The target was a DUF4279 domain-containing protein: MSVLRVYGQSLDLDAALAACRLKVCATQCRGEKGVSDSDRGFSQNAIFVEFTDVGIDDFERQVENALSFLSQNQTAIADLVGARGVEEAYLDCCIPRLDVAAQSAVFSTRLVHAAGRLNLGLCLSLYEVS

The starting nanobody, numbered sequentially rather than by an antibody scheme, was: EVQLVESGGGLVQPGGSLRLSCTASGMTTFIPGMGWYRQAPGNQRELAATIFHGGYKNYADSVKGRFTISRDKNTVYLQMNSLKPEDTAVYYCHLSALPTPRSAPQYWGQGTQVTVSS

Structure prediction before any mutation:
């Protein structure tokens, strides 16, 4: 479960989706509200592209699949990240939040370099497990 | 507006089975995980089971081997077998949008009562 996230307050979702050559899995509209969240709603429009459905328990494979995704889709990613109104973009990988004193996840040097060349940040999402 | 609709609760004898379902509607954002929490009277809400995108499943120790979580698109299911009186609680469907540094939006169903009583 790893996702390219592209955010912008002024991101034109219709225009960006019409031009996008990546398989978009979800979108988010600024101002839409959650039932249990604040009335403020989402602060930015967003486009999400899932690049692997590898589980949260296999971070190393998420990194490997991220590298393949960047390699195979360089132009499409650059076009999406450079679209008008985009403010920030990340590759989002995930791990389970364990009940331990300390926990580490290491992004490889190759992934850091490849993401940087495409103006992508790296995001680590921790999900509570029992 | 996002809405979570639970169903499948009810009254059952010890050793019985129930199947809960929850369907999310109005959701366009990415949902990394869906799950079930439960709250017995006088207790804090506790995790029962979670299923993450990609199939990773997590269970509370108290339900392992008896409960099975599964997902089909925006519907999550909880198959509850070998039910015990201790399983009596309101069961809440739960999901979250992808967290950002500024927020981690959460969505809760209204709850469905499960009562296990002889």
């Amino acid at each position: 479960m790893s996702v390219l996230r592209v955010y912008g307050q002024s991101l034109d979702l219709d225009a960006a989706l019409a031009a996008c050559r990546l398989k978009v899995c979800a979108t988010q509209c600024r101002g839409e509200k959650g039932v249990s969240d604040s009335d403020r709603g989402f602060s930015q429009n967003a486009i999400f592209v899932e690049f692997t459905d590898v589980g949260i328990d296999d971070f190393e494979r998420q990194v490997e699949n991220a590298l393949s995704f960047l390699s195979q889709n360089q132009t499409a990613i650059a076009d999406l990240v450079g679209a008008r109104g985009v403010e920030e973009a990340y590759l989002d990988c995930c791990i389970p939040r364990l009940d331990v004193a300390a926990q580490s996840a290491v992004f490889s040097t190759r992934l850091v370099h490849a993401a940087g060349r495409l103006n992508l940040g790296l995001c680590l999402s921790l999900y509570e497990v029992s | 507006e996002v809405q979570l609709v639970e169903s499948g609760g009810g009254l059952v004898q010890p050793g019985g089975s129930l199947r809960l379902s929850c369907t999310a509607s109005g959701m366009t954002t990415f949902i990394p995980g869906m799950g079930w929490y439960r709250q017995a009277p006088g207790n804090q809400r506790e995790l029962a089971a979670t299923i993450f995108h990609g199939g990773y499943k997590n269970y509370a120790d108290s339900v392992k081997g008896r409960f099975t979580i599964s997902r089909d698109k925006n519907t999550v299911y909880l198959q509850m077998n070998s039910l015990k009186p201790e399983d009596t609680a309101v069961y809440y469907c739960h999901l979250s949008a992808l967290p950002t540094p500024r927020s981690a939006p959460q969505y809760w169903g209204q709850g469905t009562q499960v009562t296990v009583s002889s």

However plausible, the structures and binding effects described here were computed, not measured.

## Candidate 1: P32→R

In the binder's CDR1, P32 lay against target M1 and Y127. With P32→R, predicted affinity was far lower. No reliable bound structure emerged, perhaps because a long, charged side chain could not replace a compact ring beside these largely nonpolar residues.

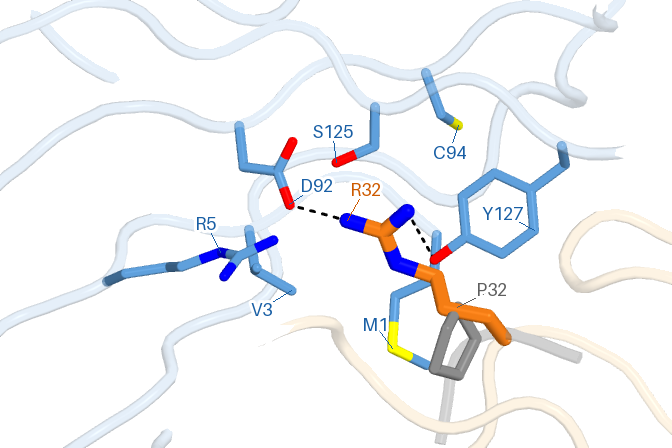
P32→R near target M1 and Y127, with the old side chain gray, the new one orange and target residues blue. Only one of the repeated predictions is pictured each time, with dashes for its possible hydrogen bonds; the text goes by what most predictions agree on, which may be fewer bonds.

## Candidate 2: F30→R

F30→R replaced a CDR1 ring nestled among target M1, V3, C25 and F48. Predicted affinity fell steeply, and the binder could not be placed with confidence. Burying a charge in this hydrophobic patch was probably too costly.

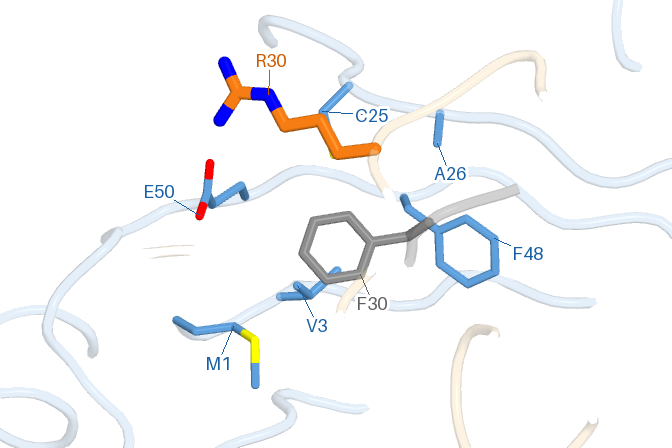
F30→R, overlaid on the parent's pose, near target M1, V3, C25 and F48.

## Candidate 3: L98→Q and Y107→T

In CDR3, L98 rested on target R5, and Y107 on target G34. Together, L98→Q and Y107→T lowered predicted affinity. Q98 kept the R5 contact and hydrogen-bonded to target D92, and T107 met target V35, but binder T29 lost its hydrogen bond to target Q28. The new polar contact apparently could not repay the lost nonpolar surface.

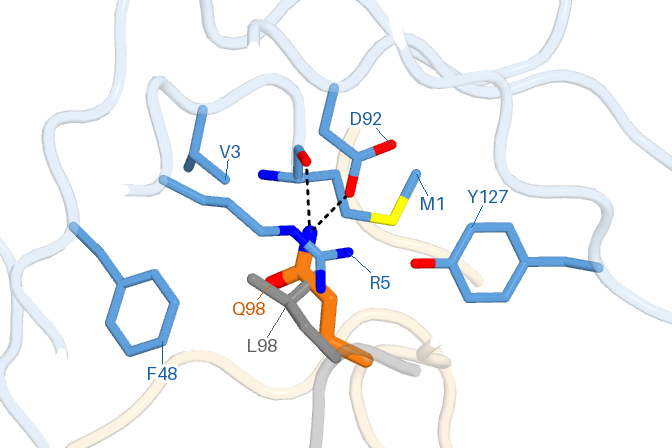
L98→Q near target R5, F48 and D92.

## Candidate 4: T28→N and Y107→F

T28→N altered a CDR1 residue hydrogen-bonded to the backbone of target T27, while Y107→F removed the hydroxyl from the ring beside target G34. Predicted affinity was essentially unchanged, and neither swap was kept. Both new residues only grazed the target, suggesting that the original contacts were dispensable.

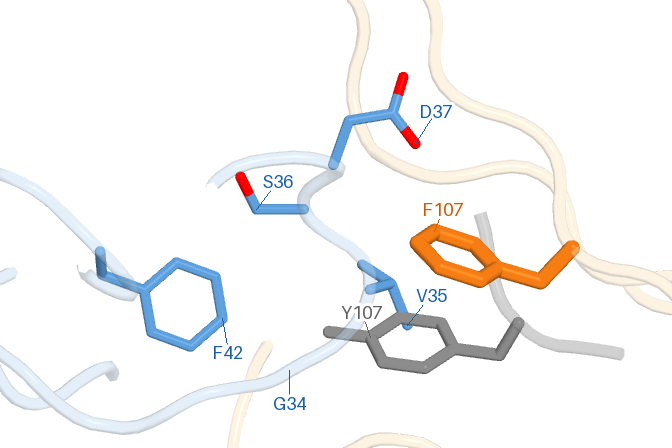
Y107→F near target G34, V35, S36 and D37.

## Candidate 5: S96→V

S96 in CDR3 had no consistent partner on the target. S96→V gave higher predicted affinity, and this candidate became the parent sequence for subsequent swaps. Valine leaned on target Y127, probably offering the ring a nonpolar surface that serine lacked.

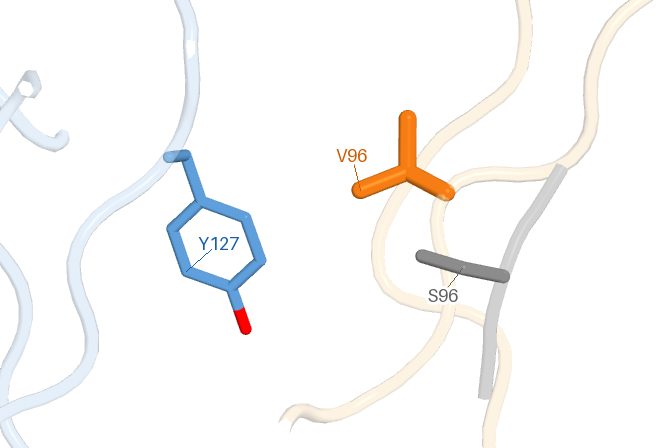
S96→V beside target Y127.

## Candidate 6: Y56→A

Y56→A removed a CDR2 ring lying across target I56 and D57. Predicted affinity was lower than the parent's. Alanine made no lasting contact, presumably being too short to reach either residue.

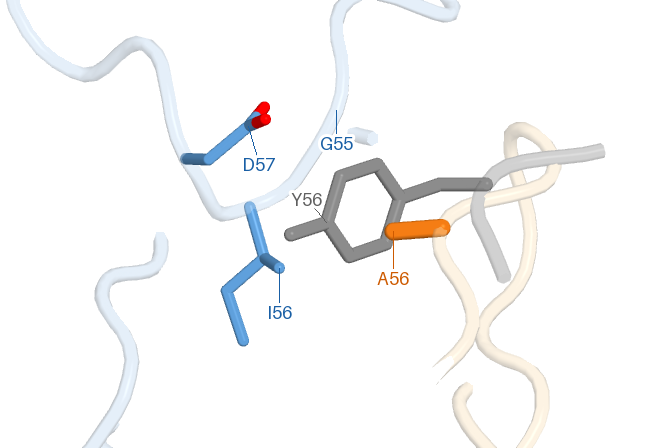
Y56→A near target G55, I56 and D57.

## Candidate 7: Y107→D

In the parent sequence, Y107 covered target G34 and V35. Y107→D led to lower predicted affinity. Aspartate scarcely reached that loop, and although binder A97 gained contact with V35, binder V2 lost it and binder F30 left target M1. The loop seemed to suit a broad ring better than a short, charged group.

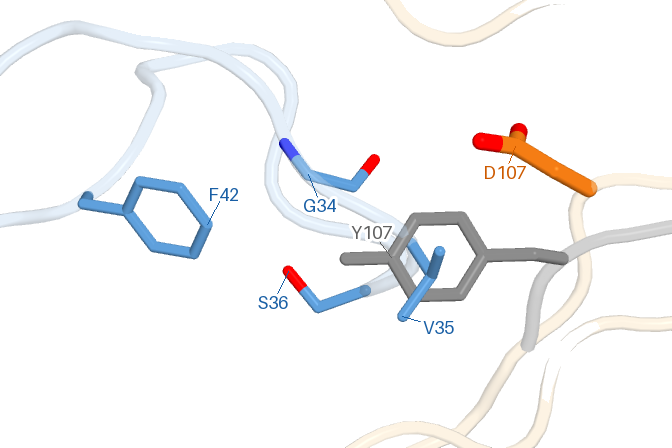
Y107→D near target G34 and V35.

## Candidate 8: G33→L and G54→P

G33 in CDR1 had no stable contact, and G54 in CDR2 only brushed target D53. Predicted affinity rose with G33→L and G54→P, and both entered the parent sequence. L33 settled against target Y127 and P54 against D53. Binder T50 and F52 also gained contacts, while binder T29 and F30 lost some. Added packing or stiffer loops may have helped, but neither swap was tested alone.

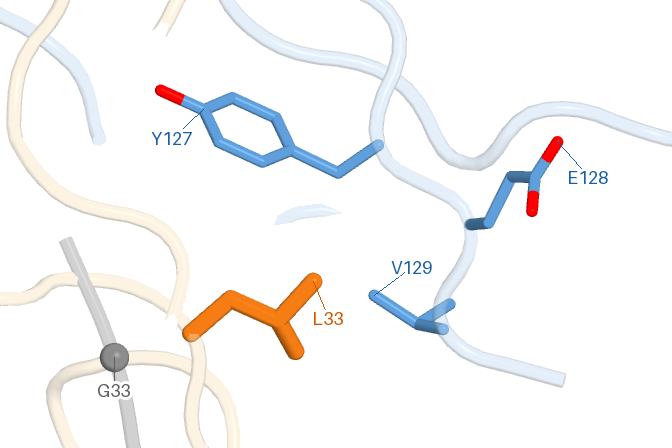
G33→L near target Y127, E128 and V129.

## Candidate 9: P32→Y and P101→L

P32→Y and P101→L replaced two prolines, the first touching target M1 and Y127, the second, in CDR3, touching target Y7 and E88. The pair had much lower predicted affinity and yielded no dependable binding geometry. Crowding at position 32 would fit the earlier arginine result, though losing P101 could also have mattered.

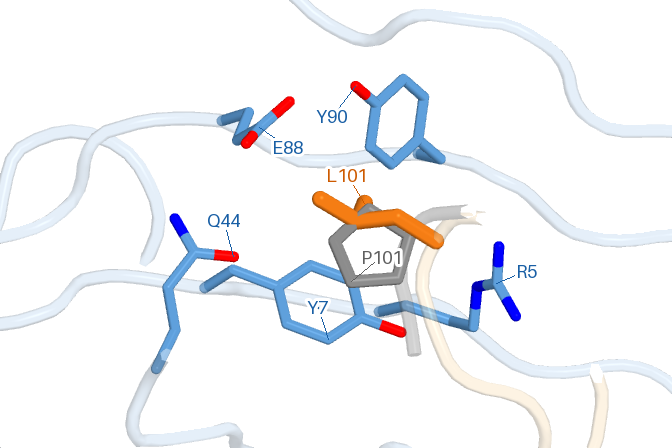
P101→L near target Y7, E88 and Y90.

## Candidate 10: V96→P

V96→P replaced the valine resting on target Y127. Predicted affinity dropped sharply, and the binder's placement became uncertain. Proline restricts the backbone and lacks an amide hydrogen, so it may have distorted the base of CDR3.

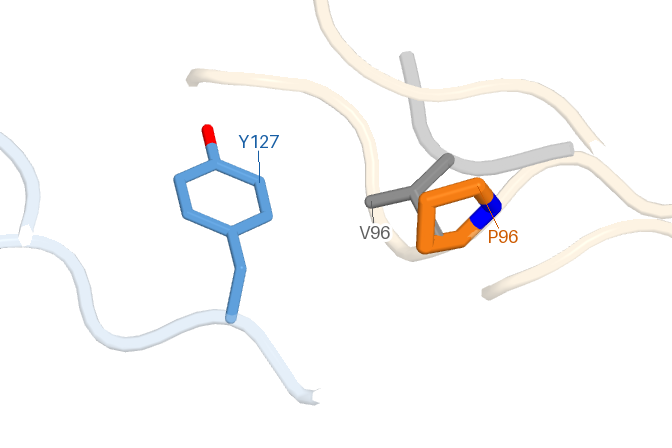
V96→P beside target Y127.

## Candidate 11: T28→R and P54→H

Binder T28 now hydrogen-bonded to target E32, and P54 touched target D53. After T28→R and P54→H, predicted affinity was far lower. Yet R28 formed a salt bridge with E32, and H54 kept the D53 contact while hydrogen-bonding to target E50. These seemingly favorable contacts did not explain the loss.

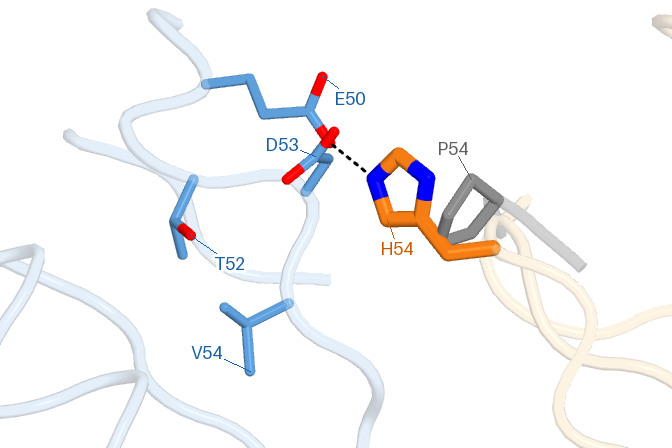
P54→H near target E50 and D53.

## Candidate 12: P54→G and N58→T

P54→G restored glycine beside target D53, while N58→T changed a CDR2 residue that touched target V129 and S130 and hydrogen-bonded to the V129 backbone. Predicted affinity was higher, making this the parent sequence. T58 preserved both interactions with V129, the G54 backbone bonded to target E50, and binder T29 regained its bond to target Q28. Glycine's amide hydrogen may have contributed, although the two swaps' effects could not be separated.

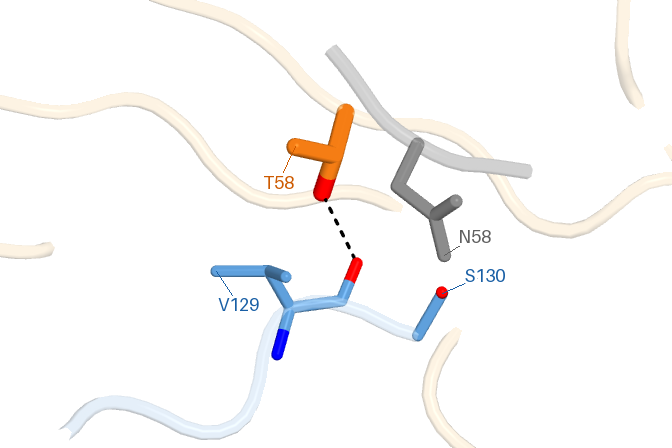
N58→T near target V129 and S130.

## Candidate 13: F30→L and G54→L

F30→L shrank the residue lying among target M1, V3, C25, A26 and F48, and G54→L enlarged the one bonded to target E50. The result was lower predicted affinity. The binder shifted, L30 no longer reached V3 or C25, and L54 traded the E50 bond for contact with target D53. Either loss could have been responsible.

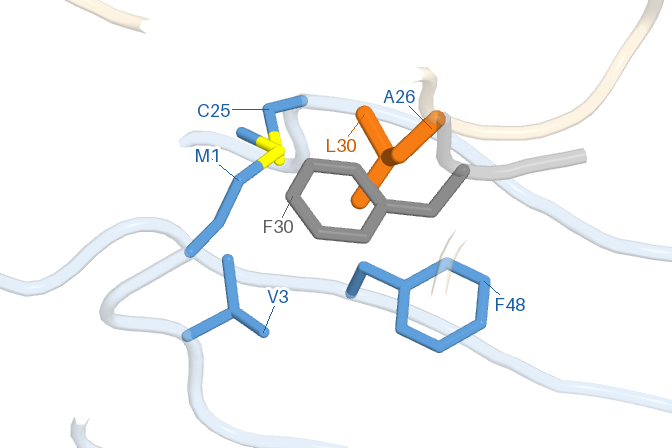
F30→L among target M1, V3, C25, A26 and F48.

## Candidate 14: T28→L and L33→G

T28 by now only skimmed the target around T27 and E32, while L33 lay on target Y127. T28→L with L33→G left predicted affinity about level, and the parent sequence stood. L28 remained peripheral, G33 made no lasting contact, and binder Y37 gained one with target E128. L33 thus appeared nonessential, unless other changes compensated.

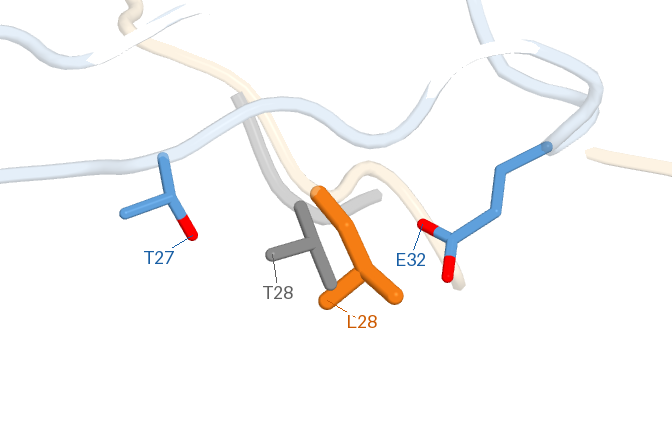
T28→L near target T27 and E32.

## Candidate 15: T29→V and G54→T

In CDR1, T29 hydrogen-bonded to target Q28 and touched target F42, while G54 bonded to target E50. Predicted affinity declined with T29→V and G54→T. The new residues touched Q28 and E50, respectively, without those bonds, and binder H53 also lost its bond to E50. A new bond from the binder's F30 backbone to Q28 apparently did not make up the difference.

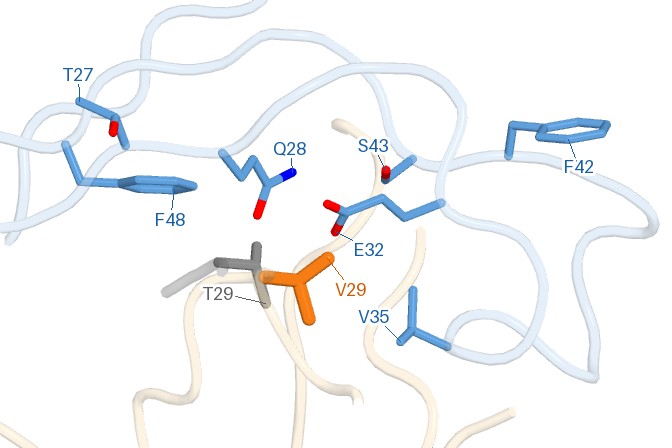
T29→V near target Q28 and F42.

## The resulting design

Candidate 12 was the best overall, carrying G33→L, N58→T and S96→V, with far higher predicted affinity than the start and a confidently modelled interface.

Its sequence was: EVQLVESGGGLVQPGGSLRLSCTASGMTTFIPLMGWYRQAPGNQRELAATIFHGGYKTYADSVKGRFTISRDKNTVYLQMNSLKPEDTAVYYCHLVALPTPRSAPQYWGQGTQVTVSS

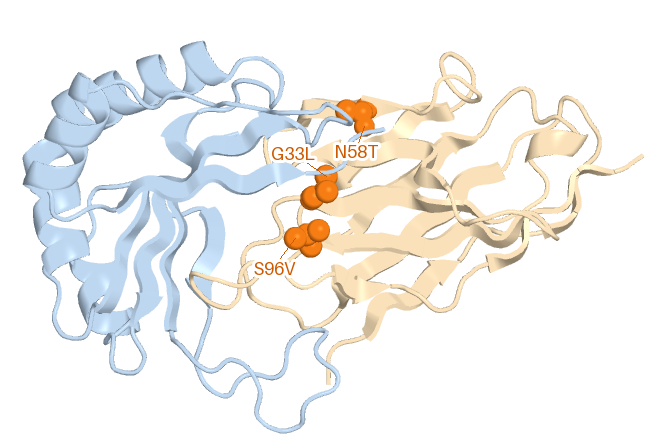
The final complex, with the target pale blue, the binder pale orange and side chains differing from the start as orange spheres.

The predictions favored nonpolar cover for the target's M1, V3, F48 and Y127: an aromatic ring at binder position 30, compact proline at 32, and possibly leucine at 33. Valine at 96 was the only swap shown to help alone, although its Y127 contact did not persist in the final model. Aromatic rings were also preferred at binder positions 56 and 107, against target loops.

Around this core, paired swaps pointed to hydrogen bonds from binder T29 to target Q28, from H53 and G54 to target E50, and from T58 to target V129. Binder F52 packed near target Y127, and R102 formed a salt bridge with target E88, but neither was varied.

The predictions argued against charge at binder positions 30 and 107, bulk at 32, truncation at 56 and proline at 96. More tentatively, they favored leaving glycine at 54, with its backbone free to bond to the target.